# Mutations in a minibinder against dihydropteroate synthase

The target was dihydropteroate synthase from the Terrabacteria group.

Target sequence, possibly a single domain: MATVAAEYNIPCILMHNREEKPYTNLMKDVLEDLIESINIALDAGVKRENIILDPGIGFAKSYEENLIVMNNLEKIVKMGYPVLLATSRKSMIGFALDLPVTKRLEGTIATTVMGIMKGCKIIRVHDIVENKRACIMTDKILKMK

Starting binder sequence: RPPRARVAEFRDADGEKVALILVGLPRPALEVEPGDRVEVIEDDESVLIRVNGRPELVTFYQR

A model of the two together, with the target as the first chain:
């Protein structure tokens, strides 16, 4: 599959996941797993400029582990690739707020804003207008140095 | 007019409407315009997005 991205010179998102293997040190393990994925992609001929990382919120992580990854997104950003954040309406939000999928907009926006502030460059969402406005507002603030 | 966040809308493999919003990138990860035909192709370890028959984005995950 990585060879398709290399052949067509297209963006390749590497999302963190793992099979039922317990974490020893969550963030260290996440970073090492992502490094492994990066090396596989590079070895298959994917160009560095086409790699995008995704922390994989809601994949192979408990509720608390998802929150910890959210609070440490800058460590993934510092790996030197654009980071995509996909939290929209996910169970992490529902569990934190005790809300059904249809009522998770505000929680989604909070994670969107936090992600941008920590350096994420791509946001995957369902509620397009609302999150786009949040992204624009946050970006305008962050450009004020 | 203020700069717009660039947005690519499509339906995922489950038929849900999603969008990628690019913040601060000079080039989009995916570009989709109204009327474009978007196909989402998923296998065990990846998702491929085609726009008008051309591969445009791959997501790779380890299961």
């Amino acid at each position: 599959m990585a060879t398709v991205a290399a052949e067509y010179n297209i963006p390749c998102i590497l999302m963190h996941n793992r099979e039922e293997k317990p974490y020893t040190n969550l963030m260290k393990d996440v970073l090492e797993d992502l490094i492994e994925s990066i090396n596989i992609a590079l070895d298959a001929g994917v160009k560095r400029e086409n790699i995008i990382l995704d922390p994989g919120i809601g994949f192979a992580k408990s509720y608390e582990e998802n929150l910890i990854v959210m609070n440490n997104l800058e460590k993934i950003v510092k790996m030197g690739y654009p980071v995509l954040l996909a939290t929209s309406r996910k169970s992490m939000i529902g569990f934190a707020l005790d809300l059904p999928v249809t009522k998770r907009l505000e929680g989604t926006i909070a994670t969107t804003v936090m992600g941008i502030m920590k350096g994420c460059k791509i946001i995957r969402v369902h509620d397009i207008v609302e999150n786009k406005r949040a992204c624009i507002m946050t970006d305008k603030i962050l450009k004020m140095k | 007019r203020p700069p717009r966040a660039r947005v690519a809308e499509f339906r995922d493999a489950d038929g849900e409407k999603v969008a990628l919003i690019l913040v601060g990138l000079p080039r989009p990860a995916l570009e989709v315009e109204p009327g474009d035909r978007v196909e989402v192709i998923e296998d065990d370890e990846s998702v491929l997005i085609r726009v008008n028959g051309r591969p445009e984005l791959v997501t790779f995950y380890q299961r």

All structures and changes in binding described here were computed predictions, not measurements.

## 1. Ala19Trp/Leu20Gly

The candidate carrying Ala19Trp/Leu20Gly was predicted to bind worse than the starting design. Neither could be placed reliably on the target, so contacts could not explain the difference. Both mutations lay in the binder's second strand, which a flexible glycine may have destabilized. The starting design was retained.

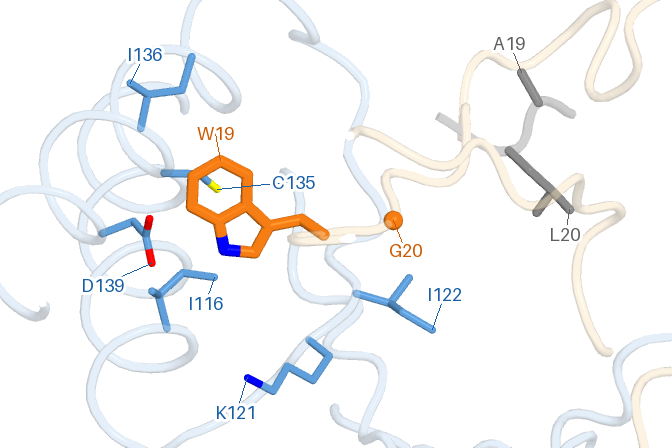
Ala19Trp/Leu20Gly with the old binder laid onto the new pose, showing old side chains in gray, new ones in orange and target residues, including Ile116, Ile122 and Cys135, in blue. Only one of the repeated predictions is pictured each time, with dashes for its possible hydrogen bonds; some don't hold up in repeat predictions, and the text doesn't count them.

## 2. Ala29Ile

With Ala29Ile, the binder was predicted to bind far better. A well-defined complex emerged, in which this binder loop residue lay against target Pro11, Ile52 and Ile122. The larger, branched side chain probably covered a hydrophobic patch that alanine was too short to fill. This candidate became the best design so far.

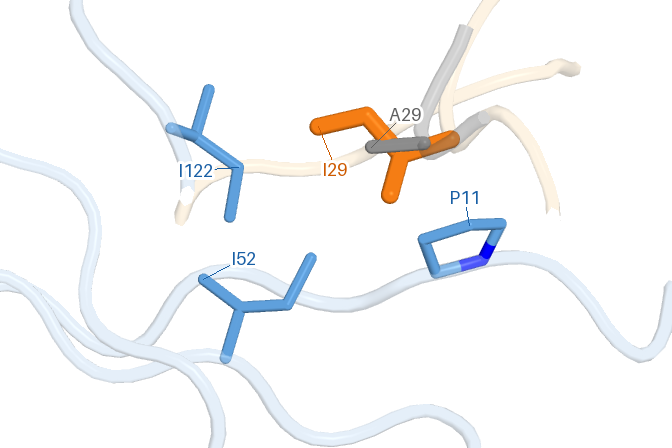
Ala29Ile with target Pro11, Ile52 and Ile122.

## 3. Leu25Lys/Arg27Lys

Leu25Lys/Arg27Lys was predicted to bind worse than the best design so far and was dropped. In the binder loop, Leu25 had rested against target Pro82, Lys121 and Ile122, whereas lysine found no stable partner. Binder position 27 remained peripheral, grazing target Asn50 instead of Glu49. Lost nonpolar packing at position 25 was the likelier cause, apparently outweighing new contacts from binder Leu22 and Val23.

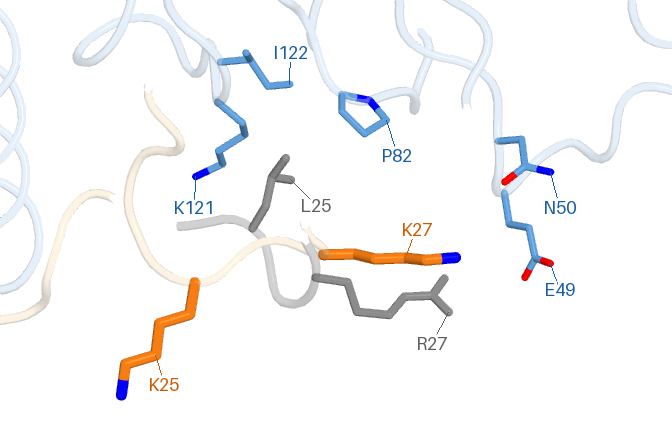
Leu25Lys/Arg27Lys with target Glu49, Asn50, Pro82, Lys121 and Ile122.

## 4. Leu22Val/Leu25Pro/Gly35Asp

For Leu22Val/Leu25Pro/Gly35Asp, predicted binding was worse. Proline gave up the contacts of binder Leu25 with target Pro82, Lys121 and Ile122. Binder Val22 engaged target Ile122 more closely than leucine had, but binder Leu20 lost that contact, and loop position 35 stayed off the interface. The result again suggested a role for Leu25 without isolating it. None of the mutations was kept.

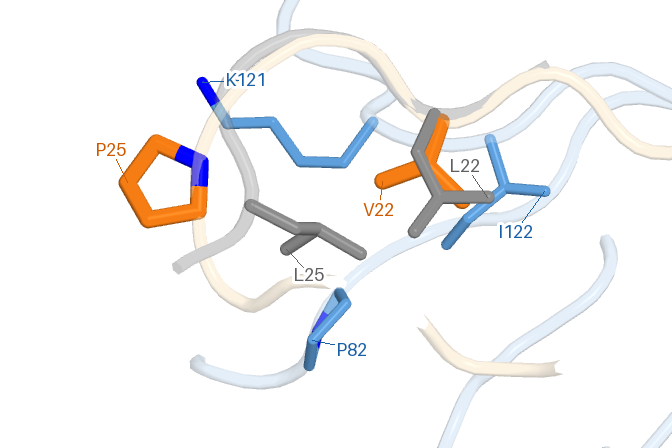
Leu22Val/Leu25Pro with target Pro82, Lys121 and Ile122.

## 5. Phe60Val

The Phe60Val candidate was predicted to bind better and became the best design so far. In the binder's fifth strand, valine preserved the backbone hydrogen bonds to target Ile13 and Met15 and the packing against Met1, but lost the contact with Leu14. Contacts alone did not explain the gain. Valine's preference for a strand conformation may have helped the pairing.

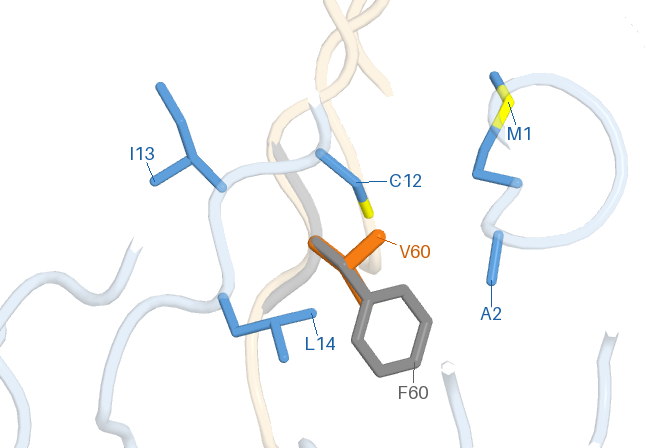
Phe60Val with target Met1, Ala2, Cys12, Ile13 and Leu14.

## 6. Ala19Asn/Asp43Arg

Ala19Asn/Asp43Arg gave a binder predicted to bind far worse. Binder Asn19 kept alanine's backbone hydrogen bond to target Val125 and its contact with Ile128, and added a hydrogen bond to the His126 backbone. In the binder's third strand, Arg43 lay against target Met1, which aspartate had only grazed. However, binder Val7, Glu9 and Ile21 lost their packing against target Lys132, Ile128 and Cys135, respectively. A larger, polar residue at position 19 may have pushed the sheet away from that target helix. Both mutations were discarded.

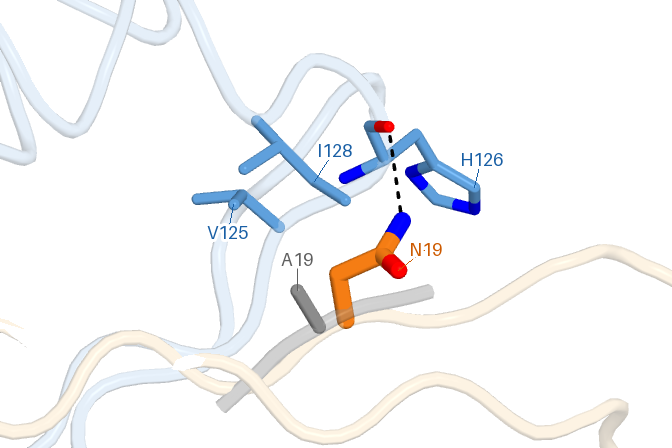
Ala19Asn with target Val125, His126 and Ile128.

## 7. Ala19Glu/Val58Met/Gln62Leu

The combination Ala19Glu/Val58Met/Gln62Leu was predicted to bind far worse and was set aside. Binder positions 19 and 58 kept their partners, while Leu62 exchanged a hydrogen bond to target Ser37 for packing against Asn17. Some contacts formed elsewhere, but binder Glu9 again lost target Ile128. Placing the charge of Glu19 against that nonpolar residue was a plausible cost, although it could not be separated from the other changes.

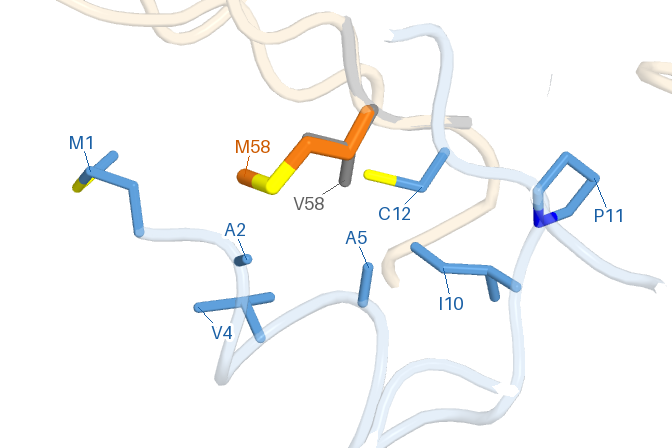
Val58Met with target residues including Met1, Val4, Ala5 and Pro11.

## 8. Val60Phe/Gln62Asn

Val60Phe/Gln62Asn left predicted binding about the same. Binder Phe60 kept the backbone pairing and reached target Ala2, Cys12 and Leu14 as well as Met1, but binder Val58 lost its packing against Met1 and Val4. The hydrogen bond from binder position 62 moved from target Ser37 to Asn17. Since valine alone had been favored over phenylalanine, the asparagine may have offset the reversal. The pair was not carried forward.

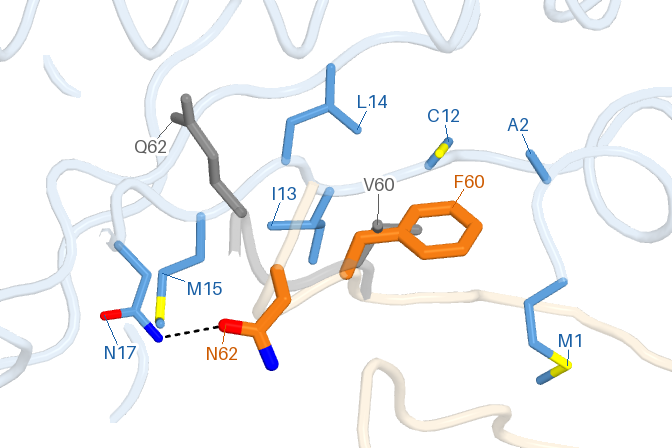
Val60Phe/Gln62Asn with target residues including Met1, Cys12, Leu14 and Asn17.

## 9. Leu22Glu/Glu56Trp

The Leu22Glu/Glu56Trp candidate was predicted to bind about as well as the best design so far and did not replace it. Before and after mutation, binder position 22 only skimmed target Lys121 and Ile122, and position 56 only skimmed target Ile10 and Pro11. Binder Leu30 gained packing, while Leu20, Leu25 and Ile29 each lost some. The marginal location of both mutated strand positions probably let them tolerate such different chemistry.

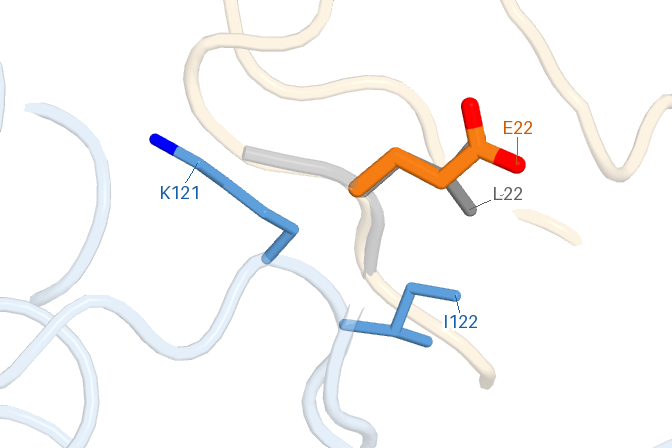
Leu22Glu with target Lys121 and Ile122.

## 10. Glu9Leu/Lys17Arg

After Glu9Leu/Lys17Arg, the binder was predicted to bind worse. In its first strand, Leu9 touched target Ile128 as glutamate had. In its second, Lys17 had also packed against Ile128, whereas arginine only brushed target Val125, His126 and Ile128. Looser packing there may have accounted for the decline, though neither mutation was tested alone. Both were dropped.

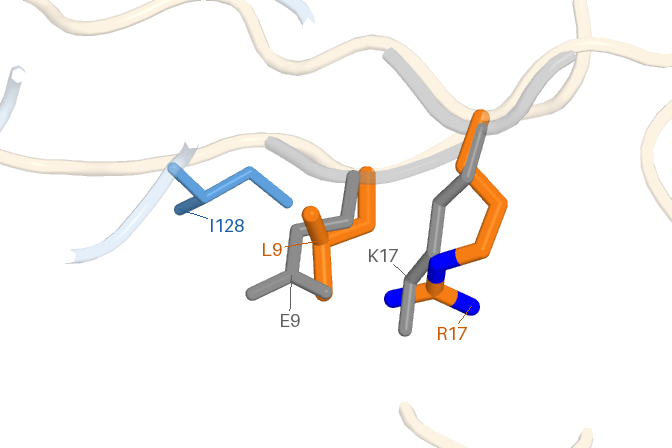
Glu9Leu/Lys17Arg with target Ile128.

## 11. Leu57Tyr/Gln62Ala

Leu57Tyr/Gln62Ala made predicted binding far worse and was not kept. Like leucine, Tyr57 in the binder's fifth strand lay against target Pro11 and Ile13, but its neighbor Val58 lost target Val4 and gained Cys12. Binder Ala62 replaced the hydrogen bond to target Ser37 with a backbone bond to Met15 and packing against His16. These exchanges did not readily explain so large a decline; the aromatic ring may have fitted poorly in a space suited to leucine.

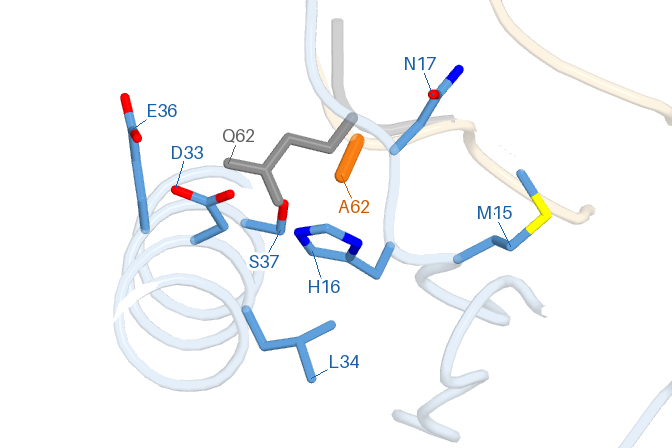
Gln62Ala with target residues including Met15, His16, Asn17 and Ser37.

## 12. Leu57Trp

On its own, Leu57Trp produced a candidate predicted to bind far worse. Tryptophan stayed against target Ile13 but exchanged Pro11 for Leu84. New contacts from binder Val60 and Arg63 did not compensate. Together with the tyrosine candidate, this suggested that the site accommodated a medium aliphatic side chain more readily than a broad, rigid ring. Leu57 was retained.

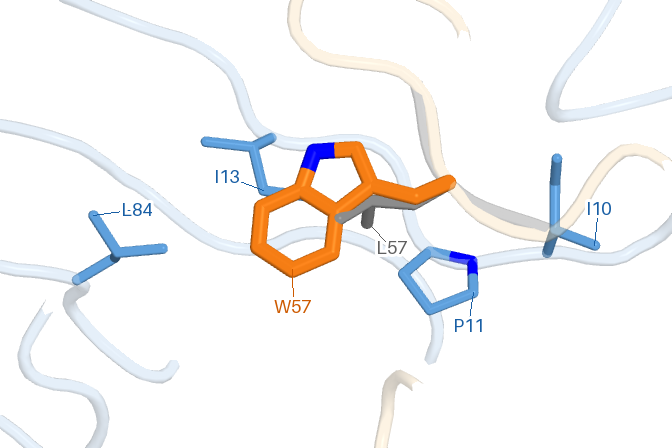
Leu57Trp with target Ile10, Pro11, Ile13 and Leu84.

## 13. Val18Tyr

The Val18Tyr candidate was predicted to bind far worse and was discarded. Val18, in the binder's second strand, had contacted target Arg124 and His126, and tyrosine kept only Arg124. Because the adjacent binder Ala19 paired with the target backbone, a compact, strand-favoring side chain probably suited this closely fitted stretch better than a long aromatic one.

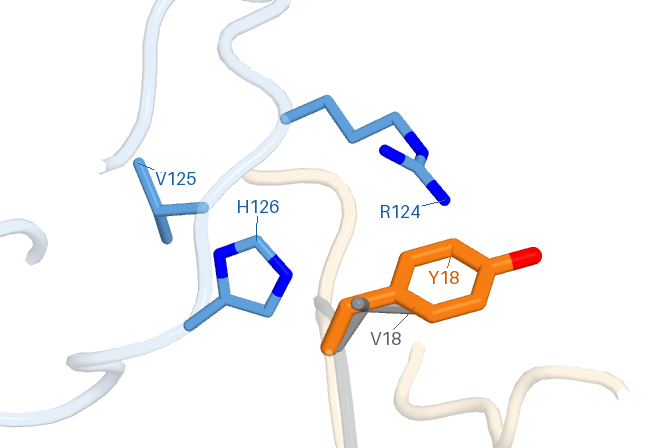
Val18Tyr with target Arg124, Val125 and His126.

## 14. Arg4Glu/Val23Ala/Leu57Ala

With Arg4Glu/Val23Ala/Leu57Ala, predicted binding was far worse, and the binder could no longer be positioned reliably. Binder Val23 had packed against target Ile116, Cys135 and Asp139 while bonding to the Lys121 backbone, and binder Leu57 had covered target Pro11 and Ile13. Shortening both probably stripped hydrophobic support from the two pairing strands. Binder Arg4 had made no lasting contact, although its charge reversal could also have contributed. The mutations were rejected.

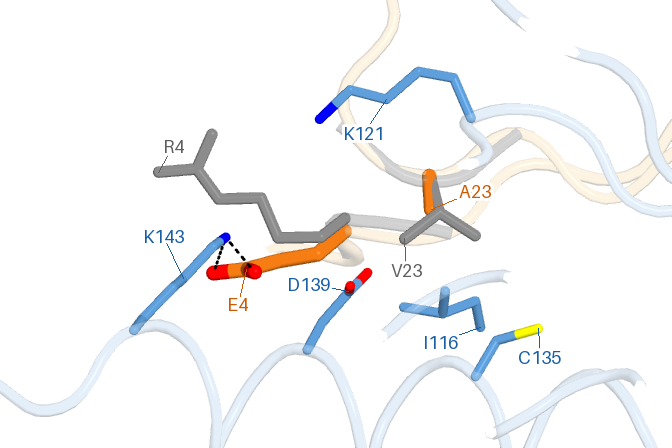
Arg4Glu/Val23Ala with target Ile116, Lys121, Cys135, Asp139 and Lys143.

## 15. Ile29Glu

Ile29Glu yielded a binder predicted to bind far worse, with no well-defined position on the target. Isoleucine had occupied the patch formed by target Pro11, Ile52 and Ile122, where a carboxylate would presumably shed water without finding a polar partner. Neither alanine nor glutamate supported a reliable complex, which pointed to a need for both size and hydrophobicity. Ile29 stayed.

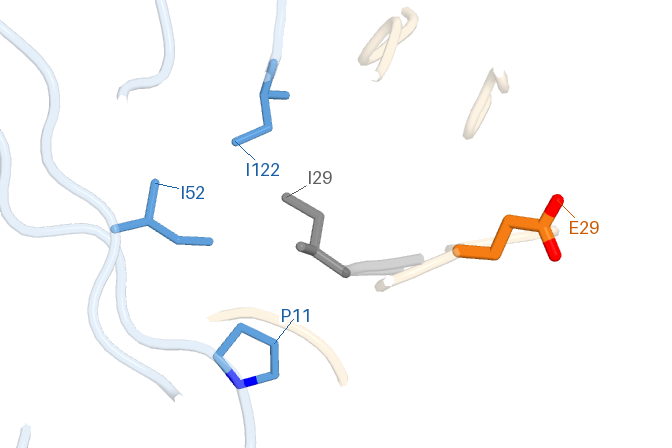
Ile29Glu, with the variant laid onto the earlier design's pose, beside target Pro11, Ile52 and Ile122.

## 16. Ala5Val

The binder bearing Ala5Val was predicted to bind better and became the best design so far. In its first strand, alanine had scarcely reached the target helix at Lys132, Cys135 and Ile136. Valine packed against Cys135 and Ile136, probably filling a small gap. Binder Arg4 also formed a salt bridge with target Asp139, albeit near the positive Lys143, and binder Arg27 gained a hydrogen bond to the backbone of target Glu49.

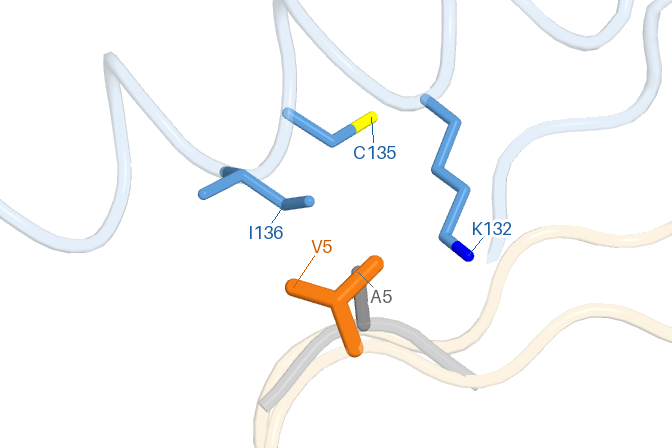
Ala5Val with target Lys132, Cys135 and Ile136.

## 17. Leu25Met

Leu25Met left predicted binding essentially unchanged. Methionine preserved the binder loop's contacts with target Pro82, Lys121 and Ile122, and binder Gln62 gained contact with target Asp33. In contrast to lysine and proline, a flexible nonpolar side chain of similar size appeared able to stand in for leucine. The mutation was not carried forward.

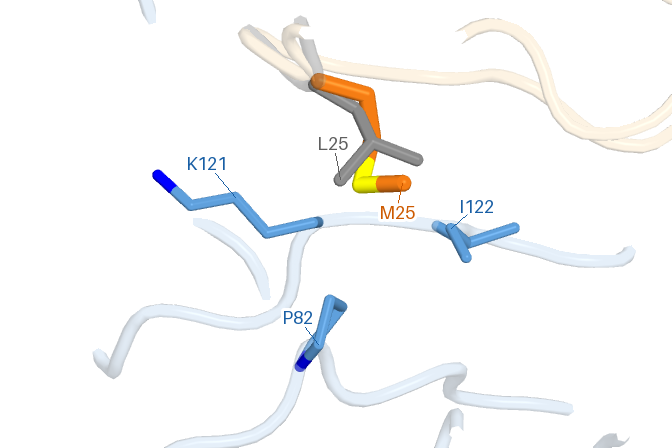
Leu25Met with target Pro82, Lys121 and Ile122.

## 18. Leu22Tyr/Gln62Asn

The Leu22Tyr/Gln62Asn candidate was predicted to bind better, and both mutations were adopted. Binder Tyr22 rested on target Ile122, as leucine by then did. Binder Gln62, which at this stage bonded to the backbone of target Met15 and touched Ser37, gave way to an asparagine hydrogen-bonded to target Asn17. Binder Arg63 gained contacts with target Asn17 and Glu36, and binder Ile29 with target Ile13, while binder Arg27 and Leu48 lost contacts. A benefit from Asn62 would agree with candidate 8, but it was never isolated.

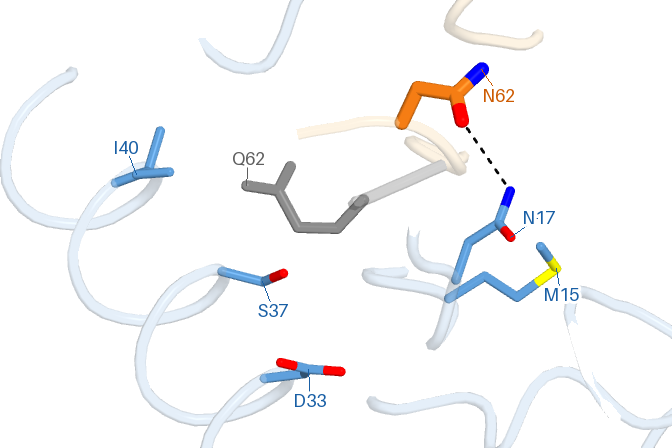
Gln62Asn with target Met15, Asn17, Asp33, Ser37 and Ile40.

## 19. Tyr22His/Ser46Gly/Glu56Arg

With Tyr22His/Ser46Gly/Glu56Arg, the binder was predicted to bind better, and all three mutations were kept. Binder His22 maintained the packing against target Ile122, Gly46 in the fourth strand largely gave up serine's contact with target Met1, and Arg56 remained at the fringe of target Ile10 and Pro11. Binder Val5 lost target Cys135, and binder Arg63 approached the like-charged target Arg18. These contacts did not explain the improvement.

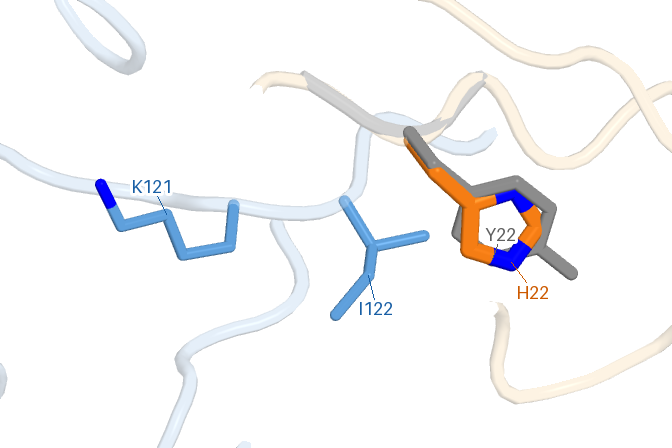
Tyr22His with target Lys121 and Ile122.

## Final design and target preferences

Candidate 19 was the best overall and was predicted to bind far better than the starting design, with a confidently modelled interface. It differed from the start by Ala5Val/Leu22His/Ala29Ile/Ser46Gly/Glu56Arg/Phe60Val/Gln62Asn.

Final binder sequence: RPPRVRVAEFRDADGEKVALIHVGLPRPILEVEPGDRVEVIEDDEGVLIRVNGRPRLVTVYNR

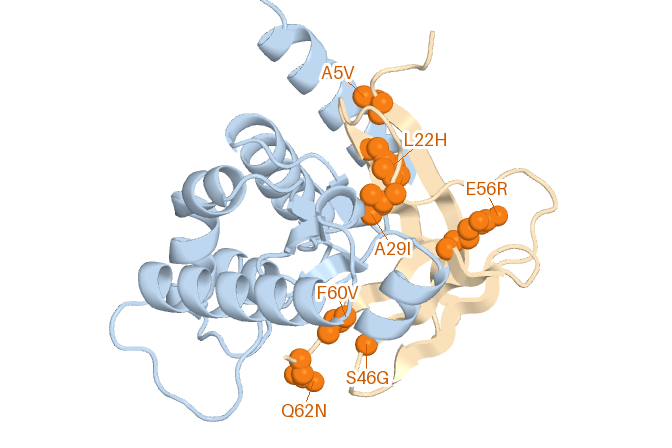
The final complex, with the target in pale blue, the binder in pale orange and side chains that differ from the start as orange spheres.

The predictions favored a binder that paired its backbone with two target strands. Binder Ala19, Ile21 and Val23 bonded to target Val125, Ile123 and Lys121, while binder Val58 and Val60 bonded to target Pro11, Ile13 and Met15. Around this framework, they favored well-fitted aliphatic side chains on the binder: above all isoleucine at 29, against target Pro11, Ile52 and Ile122, along with leucine at 57, leucine or methionine at 25, and valine at 5, 18 and 60.

On the weaker evidence of combined mutations, they also favored alanine at binder position 19, valine at 23 and asparagine at 62, facing target Asn17. Binder positions 22 and 56 accepted varied chemistry. The changes to avoid were alanine or an acidic residue at 29, large aromatic rings at 18 or 57 and, less certainly, larger polar residues at 19, lysine or proline at 25, and shortened side chains at 23 and 57.